The target is D-aminoacyl-tRNA deacylase from Gammaproteobacteria.

Target sequence: MKALIQRVKHASVVVDQQCIGEIEHGVLAYVGLGHEDDFAAAQRMIDKILTYRIFENDDDPAKFGKLDKNVQQVAGGLLLVSQFTLMAKTDKGRRPDFGGAMAPAAAQALFEQLVDYAKTKHPNVATGQFGADMQVSSVNDGPLNFLLEI

Starting binder sequence: GSSEEAEEAEEEMMEIAEAMEKAFRNGEMTEEVFEKFKERAKEIAEKYHPKIVSNPNTIIVTITDDDDGNDDSVAFILSKTPEDQVSIRARSQ

Predicted complex (target, then binder):
């Protein structure tokens, strides 16, 4: 399972000209599901995202300039978007290989479990729509992006 | 062990990320400054064997923890001039 996470000032998902998910300051997470992924992997990924210390602590002078807080500690949003192309292998040839991605029906079911678990851990969770043609818009909050793999 | 090395590499990369964050926020991210961050990241790669890829605008360092049948990894994707606003089309499958 892979997640590309970005700290954002704002992010949203639009489907058929309707905003279906939106956050302010927080984390935008694109999630790719591998064919061997399961709910235990989904829980580990969500726990990693929610506890990853990528926010500044402006309240403690000893922590100025440090990435010290997680998204829960800053009461930030989490926007989860399923993106199977993250499972692409691009280290060989001039064409991506998606053979490691989970099949759509299983991926939808696992992604829904992943989102449900996130909502049990954090109050401000939004998501896109699985299988939809989504327009994802974001305002990046700095130069840092992280690709997590479990 | 390999897990301790992965933790050390991640901590050193987090220090680079913190320094880049500061340089970006202060408007100090010049081409020369970014090249110095690349040199620091290459030193980490020589020390810990993480995978490193770079171009004029991006540093990618992938750190893998392979101690126990869970080959977890993190890639630091560090940009000199990140886009302030991004809009992409996505489909979940």

Every structure here, and every gain, loss or lack of change in binding, is computed rather than measured.

## Mutant 1

When p.Val74His + p.Ala75Gly + p.Ala90Val is introduced into the starting binder, predicted binding is greatly weakened. Originally, Val74 in the binder's third strand packs against target Phe146 and Leu148, while Ala75 and Ala90 form backbone hydrogen bonds with target Leu147 and Met134. The mutant cannot be placed reliably on the target. A polar histidine on a hydrophobic patch, a flexible glycine in a strand and extra bulk at position 90 could each contribute.

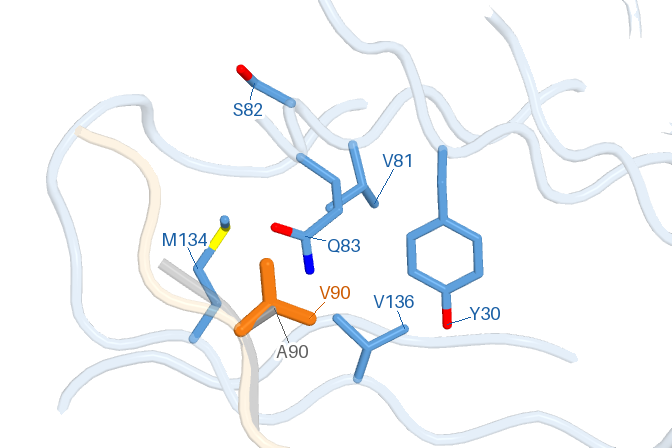
The p.Ala90Val edit near target Tyr30, Met134 and Val136, with the old side chain gray, the new one orange and target residues blue. Throughout, dashed lines are the polar contacts of just the one model drawn; the text follows the consensus of the predictions, so the two can differ.

## Mutant 2

Probably, p.Asp72His leaves the binder holding the target about as tightly as before. Histidine gives up the salt bridge to target Arg44 but still rests against Ile150, and binder Ala90 gains packing on target Met134. The salt bridge appears dispensable, and the edit is not kept.

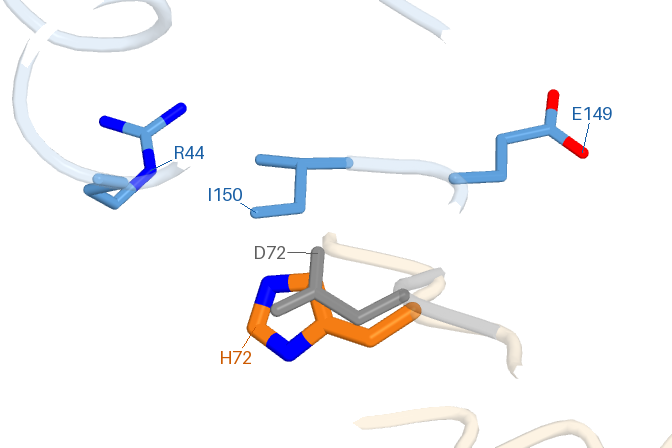
The p.Asp72His edit with target Arg44, Glu149 and Ile150.

## Mutant 3

The p.Glu21Ser variant is predicted to be about as able to bind as the parent sequence. Glu21, in the binder's first helix, forms a salt bridge with target Arg7 but sits near the like-charged Glu56. Serine hydrogen-bonds to both, so losing an attraction may be offset by relieving a repulsion. Glu21 stays.

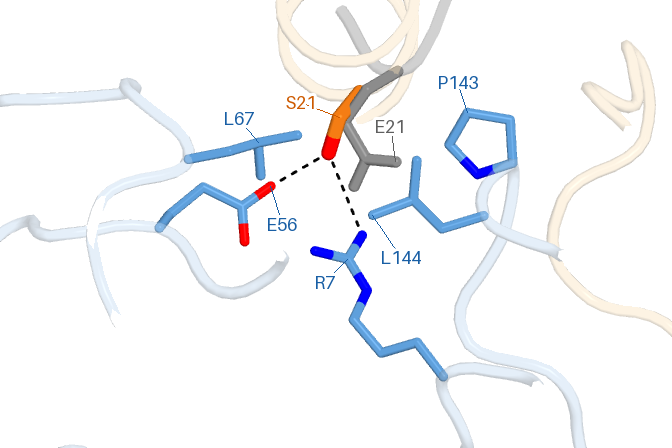
The p.Glu21Ser edit with target Arg7, Glu56 and neighboring residues.

## Mutant 4

Against the target, p.Phe76Ser makes for a much worse binder in the prediction. Phe76, in the third strand, packs against target Phe146, and with serine no dependable pose emerges. A small polar side chain cannot cover an aromatic surface, which suggests that this ring pairing anchors the interface.

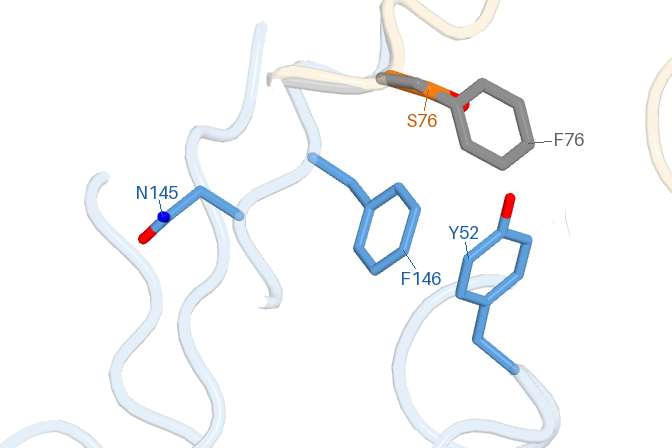
The p.Phe76Ser edit with target Tyr52, Asn145 and Phe146.

## Mutant 5

The binder with p.Ala17Val is expected to underperform the parent sequence. Both side chains touch target Leu144 from the first helix. With valine, binder Met14 gains contact with target Tyr52 and Phe146, while binder Phe24 leaves target Gly142. Valine branches close to the backbone and suits helices less than alanine does, so it may disturb how this helix sits.

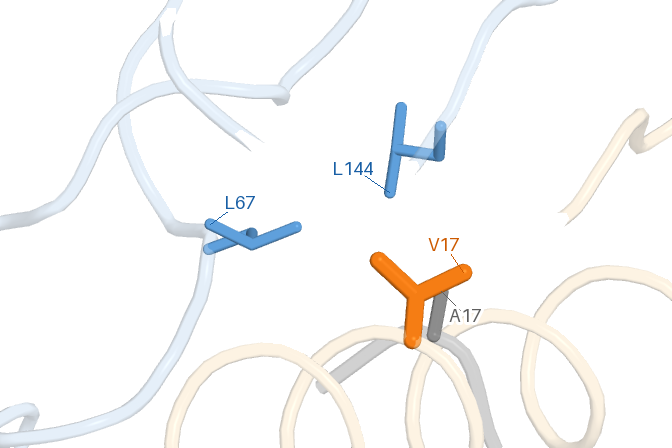
The p.Ala17Val edit with target Leu67 and Leu144.

## Mutant 6

With p.Asp72Thr + p.Phe76Leu + p.Leu78Gln in the parent sequence, modelled binding drops sharply. The edits remove the charge that pairs with target Arg44, the ring that meets Phe146 and a leucine at the fringe of Pro143 and Leu144. No reliable complex is predicted. Mutants 2 and 4 make the lost ring a likelier cause than the lost charge, but no edit is isolated.

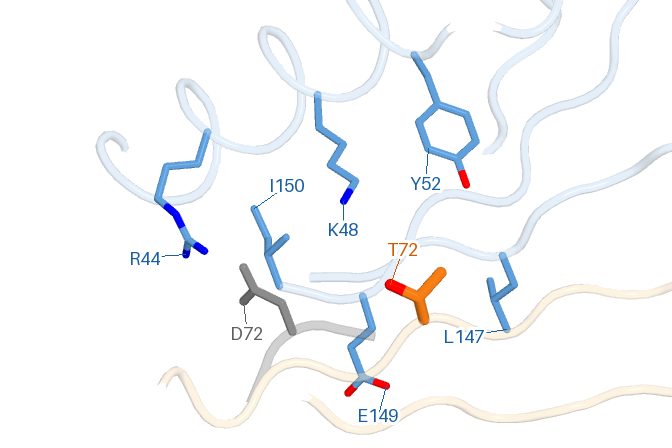
The p.Asp72Thr edit, laid onto the earlier design's pose, with target residues including Arg44 and Ile150.

## Mutant 7

According to the prediction, p.Arg89Met leaves the binder gripping the target more tightly. Arg89, in the fourth strand, forms a salt bridge with target Asp133, whereas methionine lies along Asp133, Met134 and Gln135. Exposed salt bridges compete with water, so broader packing by a flexible nonpolar chain may be worth more here. This mutant becomes the parent sequence.

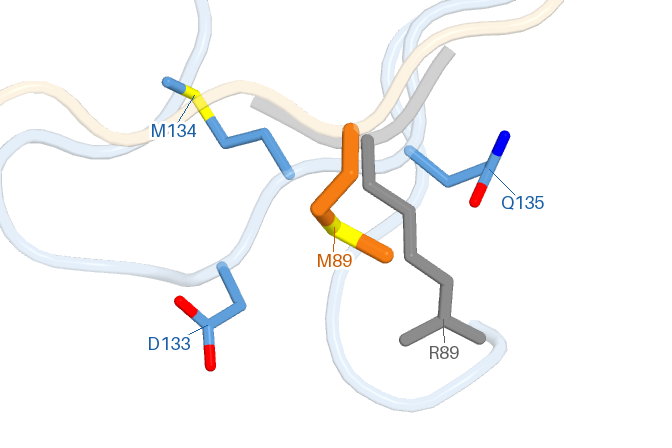
The p.Arg89Met edit with target Asp133, Met134 and Gln135.

## Mutant 8

The p.Arg91Tyr variant is predicted to be less able to bind the target. In the parent sequence, Arg91 in the binder's tail now forms a salt bridge with target Asp133. Tyrosine only grazes that residue and its surroundings. Unlike Met89, it seems to give up the charge pair without gaining useful packing, and Arg91 stays.

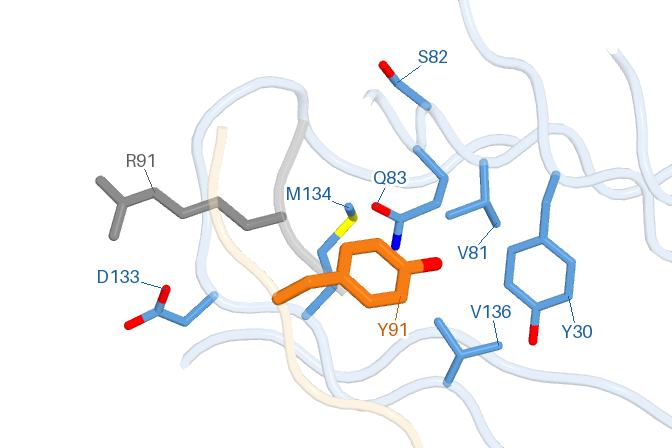
The p.Arg91Tyr edit with target residues including Ser82, Gln83, Asp133 and Met134.

## Mutant 9

Against the target, p.Glu21Arg + p.Glu83His + p.Gln85Arg is expected to make a worse binder. Arg21 forms salt bridges with target Glu56 and Asp141, but now faces the like-charged Arg7. In the binder's loop, His83 trades a backbone hydrogen bond to target Asn140 for packing on Lys9, and Arg85 still touches Val139. Binder Ala17 loses target Leu144, and binder Ser79 loses its backbone bond to Pro143. These losses may outweigh the new salt bridges.

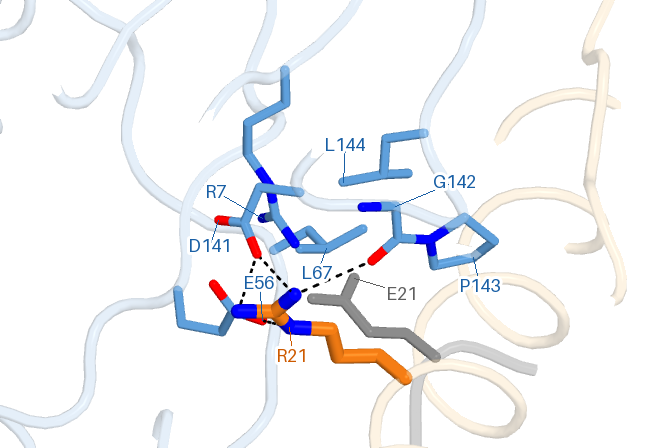
The p.Glu21Arg edit with target residues including Arg7, Glu56 and Asp141.

## Mutant 10

The binder with p.Ile77Met + p.Pro82Thr + p.Ser87Asn falls short of the parent sequence in predicted binding. Met77 keeps its backbone pairing and packing with target Asn145, and Thr82 touches Gly142 as well as Pro143. Asn87 keeps the hydrogen bond to target Ser137 but not to Gln135, and binder residues 83 and 84 lose their backbone bonds to Asn140. Removing proline may loosen the loop, although the edits cannot be separated.

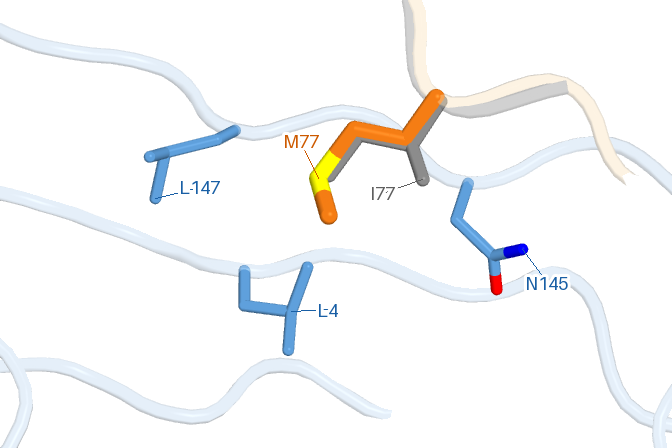
The p.Ile77Met edit with target Leu4, Asn145 and Leu147.

## Mutant 11

Introducing p.Glu21Asp + p.Ser73Ile + p.Glu83Ala weakens predicted binding. Asp21 has the same charged neighbors as glutamate, Ile73 adds packing on target Glu149, and Ala83 loses the backbone bond to Asn140. Binder Asp84 also loses its bond to Asn140, while binder Asp72 and Val74 lose target Ile150 and Phe146, respectively. The cost may be spread across strand and loop.

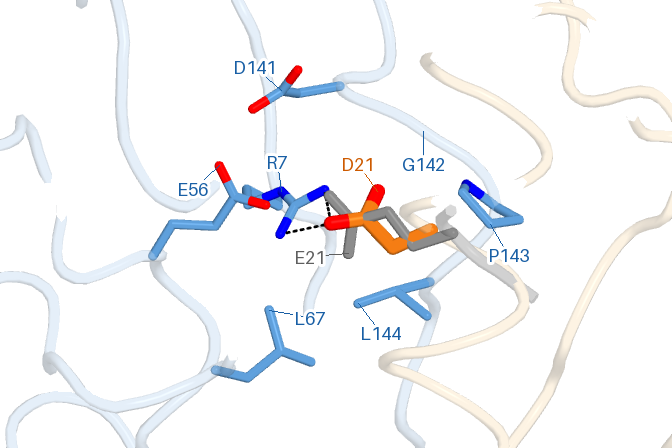
The p.Glu21Asp edit with target Arg7, Glu56 and neighboring residues.

## Mutant 12

Probably, p.Val74Met + p.Phe76Tyr + p.Glu83Arg leaves the binder holding the target far less tightly. Met74 and Tyr76 keep the old hydrophobic contacts, and both reach target Tyr52, through packing and a hydrogen bond, respectively. Binder Glu10 loses its own hydrogen bond to Tyr52, and Arg83 loses the backbone bond to target Asn140. Crowding near Tyr52 is possible, but the contacts do not readily explain so large a drop.

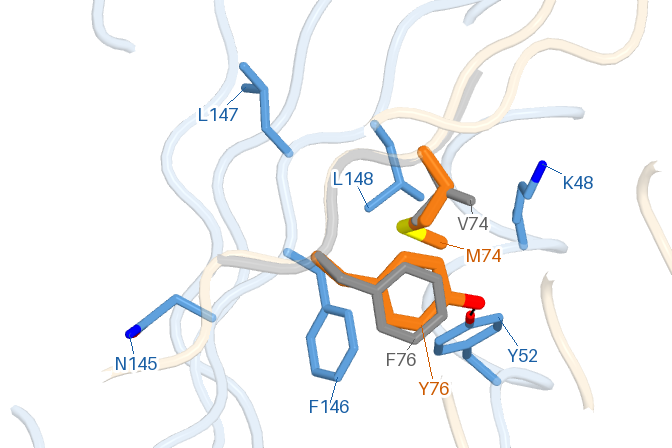
The p.Val74Met and p.Phe76Tyr edits with target residues including Tyr52, Phe146 and Leu148.

## Mutant 13

The p.Val86Glu variant is predicted to be better able to bind the target. Val86 pairs with the backbone of target Ser138, whereas glutamate hardly touches the target. Around it the loop rearranges: binder Gln85 gains a hydrogen bond to target Gln6, and binder Asp84 packs on Val139 and bonds to Asn140 through its side chain instead of its backbone. Some other loop hydrogen bonds are lost. The benefit seems indirect, perhaps because glutamate prefers water and lets its neighbors settle differently. This mutant becomes the parent sequence.

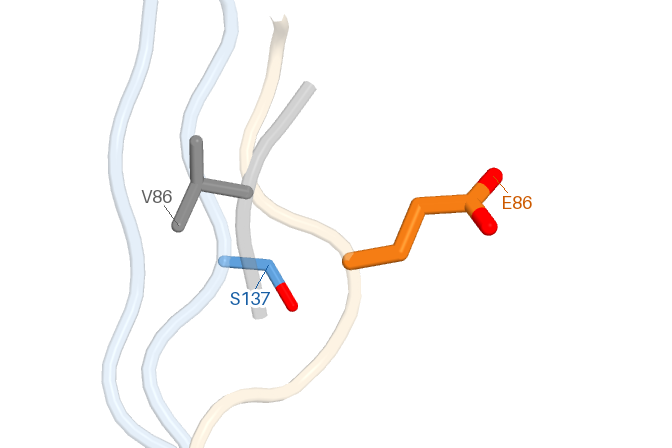
The p.Val86Glu edit with target Ser137, the old binder laid onto the new pose.

## Mutant 14

Against the target, p.Ala17Thr makes for a poorer binder in the model. Threonine still touches target Leu144, but binder Met14 leaves target Leu67, and binder Ser79 and Gln85 lose hydrogen bonds to Pro143 and Ser138. Threonine is branched like the valine of mutant 5, supporting the inference that this helix position prefers alanine's small size.

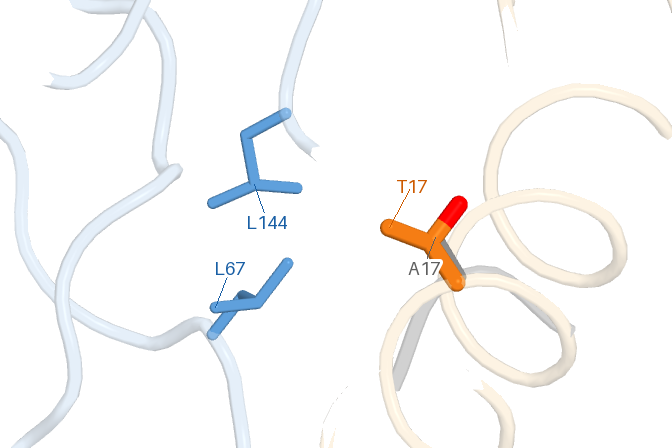
The p.Ala17Thr edit with target Leu67 and Leu144.

## Mutant 15

The binder with p.Arg25His + p.Phe76Leu + p.Gln85Leu is predicted to fall far behind the parent sequence. His25 loses the salt bridge to target Glu56, and Leu76 still meets Phe146, though without an aromatic ring. Gln85 hydrogen-bonds to target Gln6, Tyr30 and Ser138, which a leucine side chain cannot do, and Leu85 rests on Asn145 instead. The pose shifts, and binder Pro82 and Asp84 lose contacts, suggesting that the loop has come unseated. No single edit can be blamed.

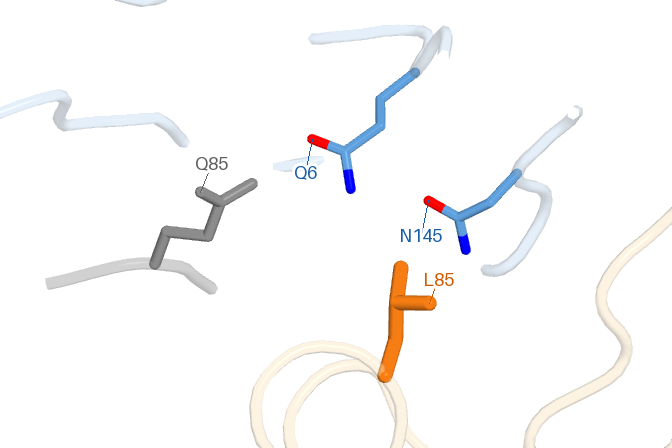
The p.Gln85Leu edit with target Gln6 and Asn145, the old binder laid onto the new pose.

## Mutant 16

When p.Lys38Ala is introduced, predicted binding is essentially unchanged. Neither side chain at this position in the binder's second helix makes lasting contact with the target, which fits the neutral result. The edit is not kept.

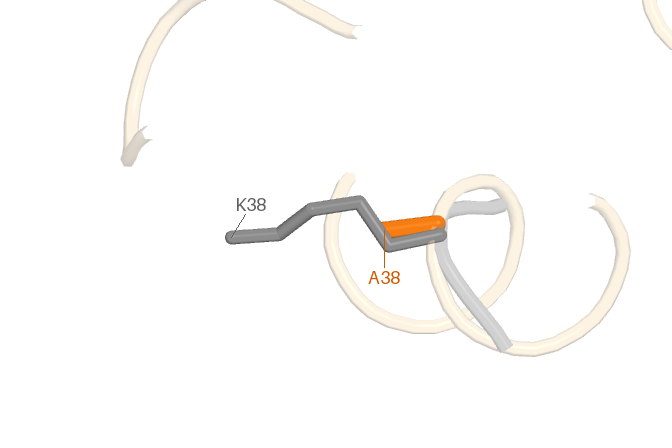
The p.Lys38Ala edit, with no target residue close enough to be drawn.

## Mutant 17

In the prediction, p.Glu18Leu + p.Arg25His + p.Ser73Gln leaves the binder holding the target much more weakly. Glu18 forms a salt bridge with target Lys66 and a hydrogen bond to the Leu67 backbone, while leucine offers that loop only packing. His25 loses the salt bridge to target Glu56, and Gln73 keeps the backbone pairing with Glu149. Binder Phe24 also leaves target Gly142 and Pro143. Losing polar anchors at both helix positions plausibly loosens the helix.

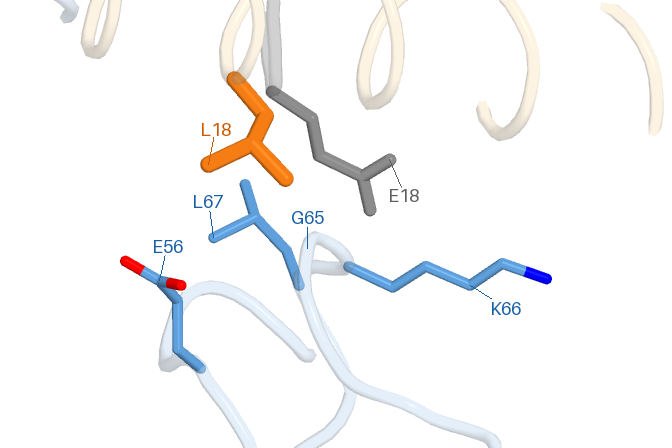
The p.Glu18Leu edit with target Glu56, Gly65, Lys66 and Leu67.

## Mutant 18

The p.Asp71Thr + p.Ser73Lys + p.Ala75Thr variant is expected to be better able to bind the target. Thr71 makes only marginal contact, while Lys73 and Thr75 preserve the backbone pairing with target Glu149 and Leu147. Lys73 also packs on Glu149; binder Leu78 gains target Leu144, although binder Val74 loses Phe146. Removing an acid and adding a base near Glu149 may help, as may threonine's preference for strands, but the credit belongs to the set. All three edits are kept.

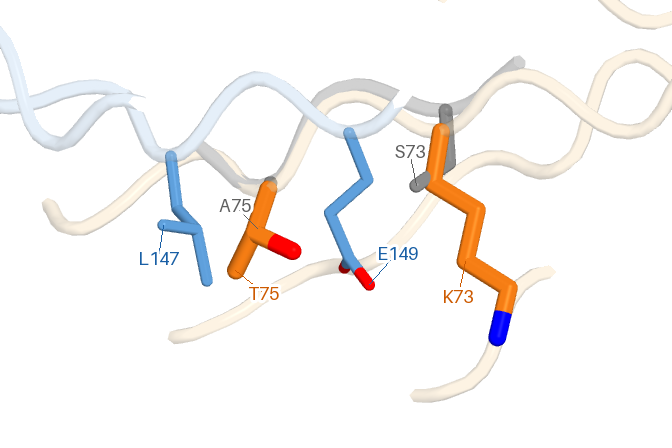
The p.Ser73Lys and p.Ala75Thr edits with target Leu147 and Glu149.

## What the predictions favor

The best design is mutant 18, which carries p.Asp71Thr + p.Ser73Lys + p.Ala75Thr + p.Val86Glu + p.Arg89Met. It is predicted to bind far better than the starting binder, with a confidently modelled interface.

Final binder sequence: GSSEEAEEAEEEMMEIAEAMEKAFRNGEMTEEVFEKFKERAKEIAEKYHPKIVSNPNTIIVTITDDDDGNTDKVTFILSKTPEDQESIMARSQ

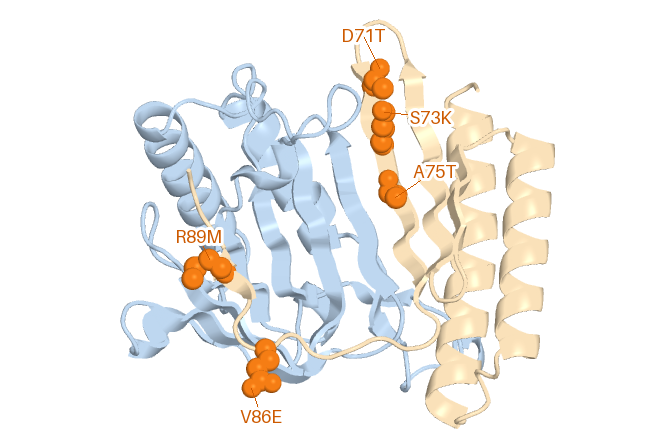
The whole final complex, with the target pale blue, the binder pale orange and side chains that differ from the start as orange spheres.

The predictions favor a binder that pairs backbone to backbone with two stretches of the target. Binder positions 73, 75, 77 and 79 follow target Glu149 to Pro143, and positions 85 to 90 follow Ser138 to Met134. The first stretch calls for hydrophobic side chains in between, above all Phe76 against target Phe146, supported by Val74 on Leu148 and Leu78 on Leu144. Lys73 and Thr75 are favored as a set with Thr71.

Along the second stretch, the predictions favor glutamate over valine at binder position 86, a flexible nonpolar methionine at 89 and a positive arginine at 91 for target Asp133. Gln85 supplies a polar side chain for target Gln6, Tyr30 and Ser138. In the first helix they favor a small Ala17 against target Leu144, and keeping Glu18 and Arg25 opposite Lys66 and Glu56, although those two are changed only in combinations.

Serine at binder position 21, histidine at 72 and alanine at 38 are tolerated without predicted gain. The changes to avoid are branched residues at 17, tyrosine at 91 and replacement of Phe76: every mutant lacking that phenylalanine is predicted to bind far worse.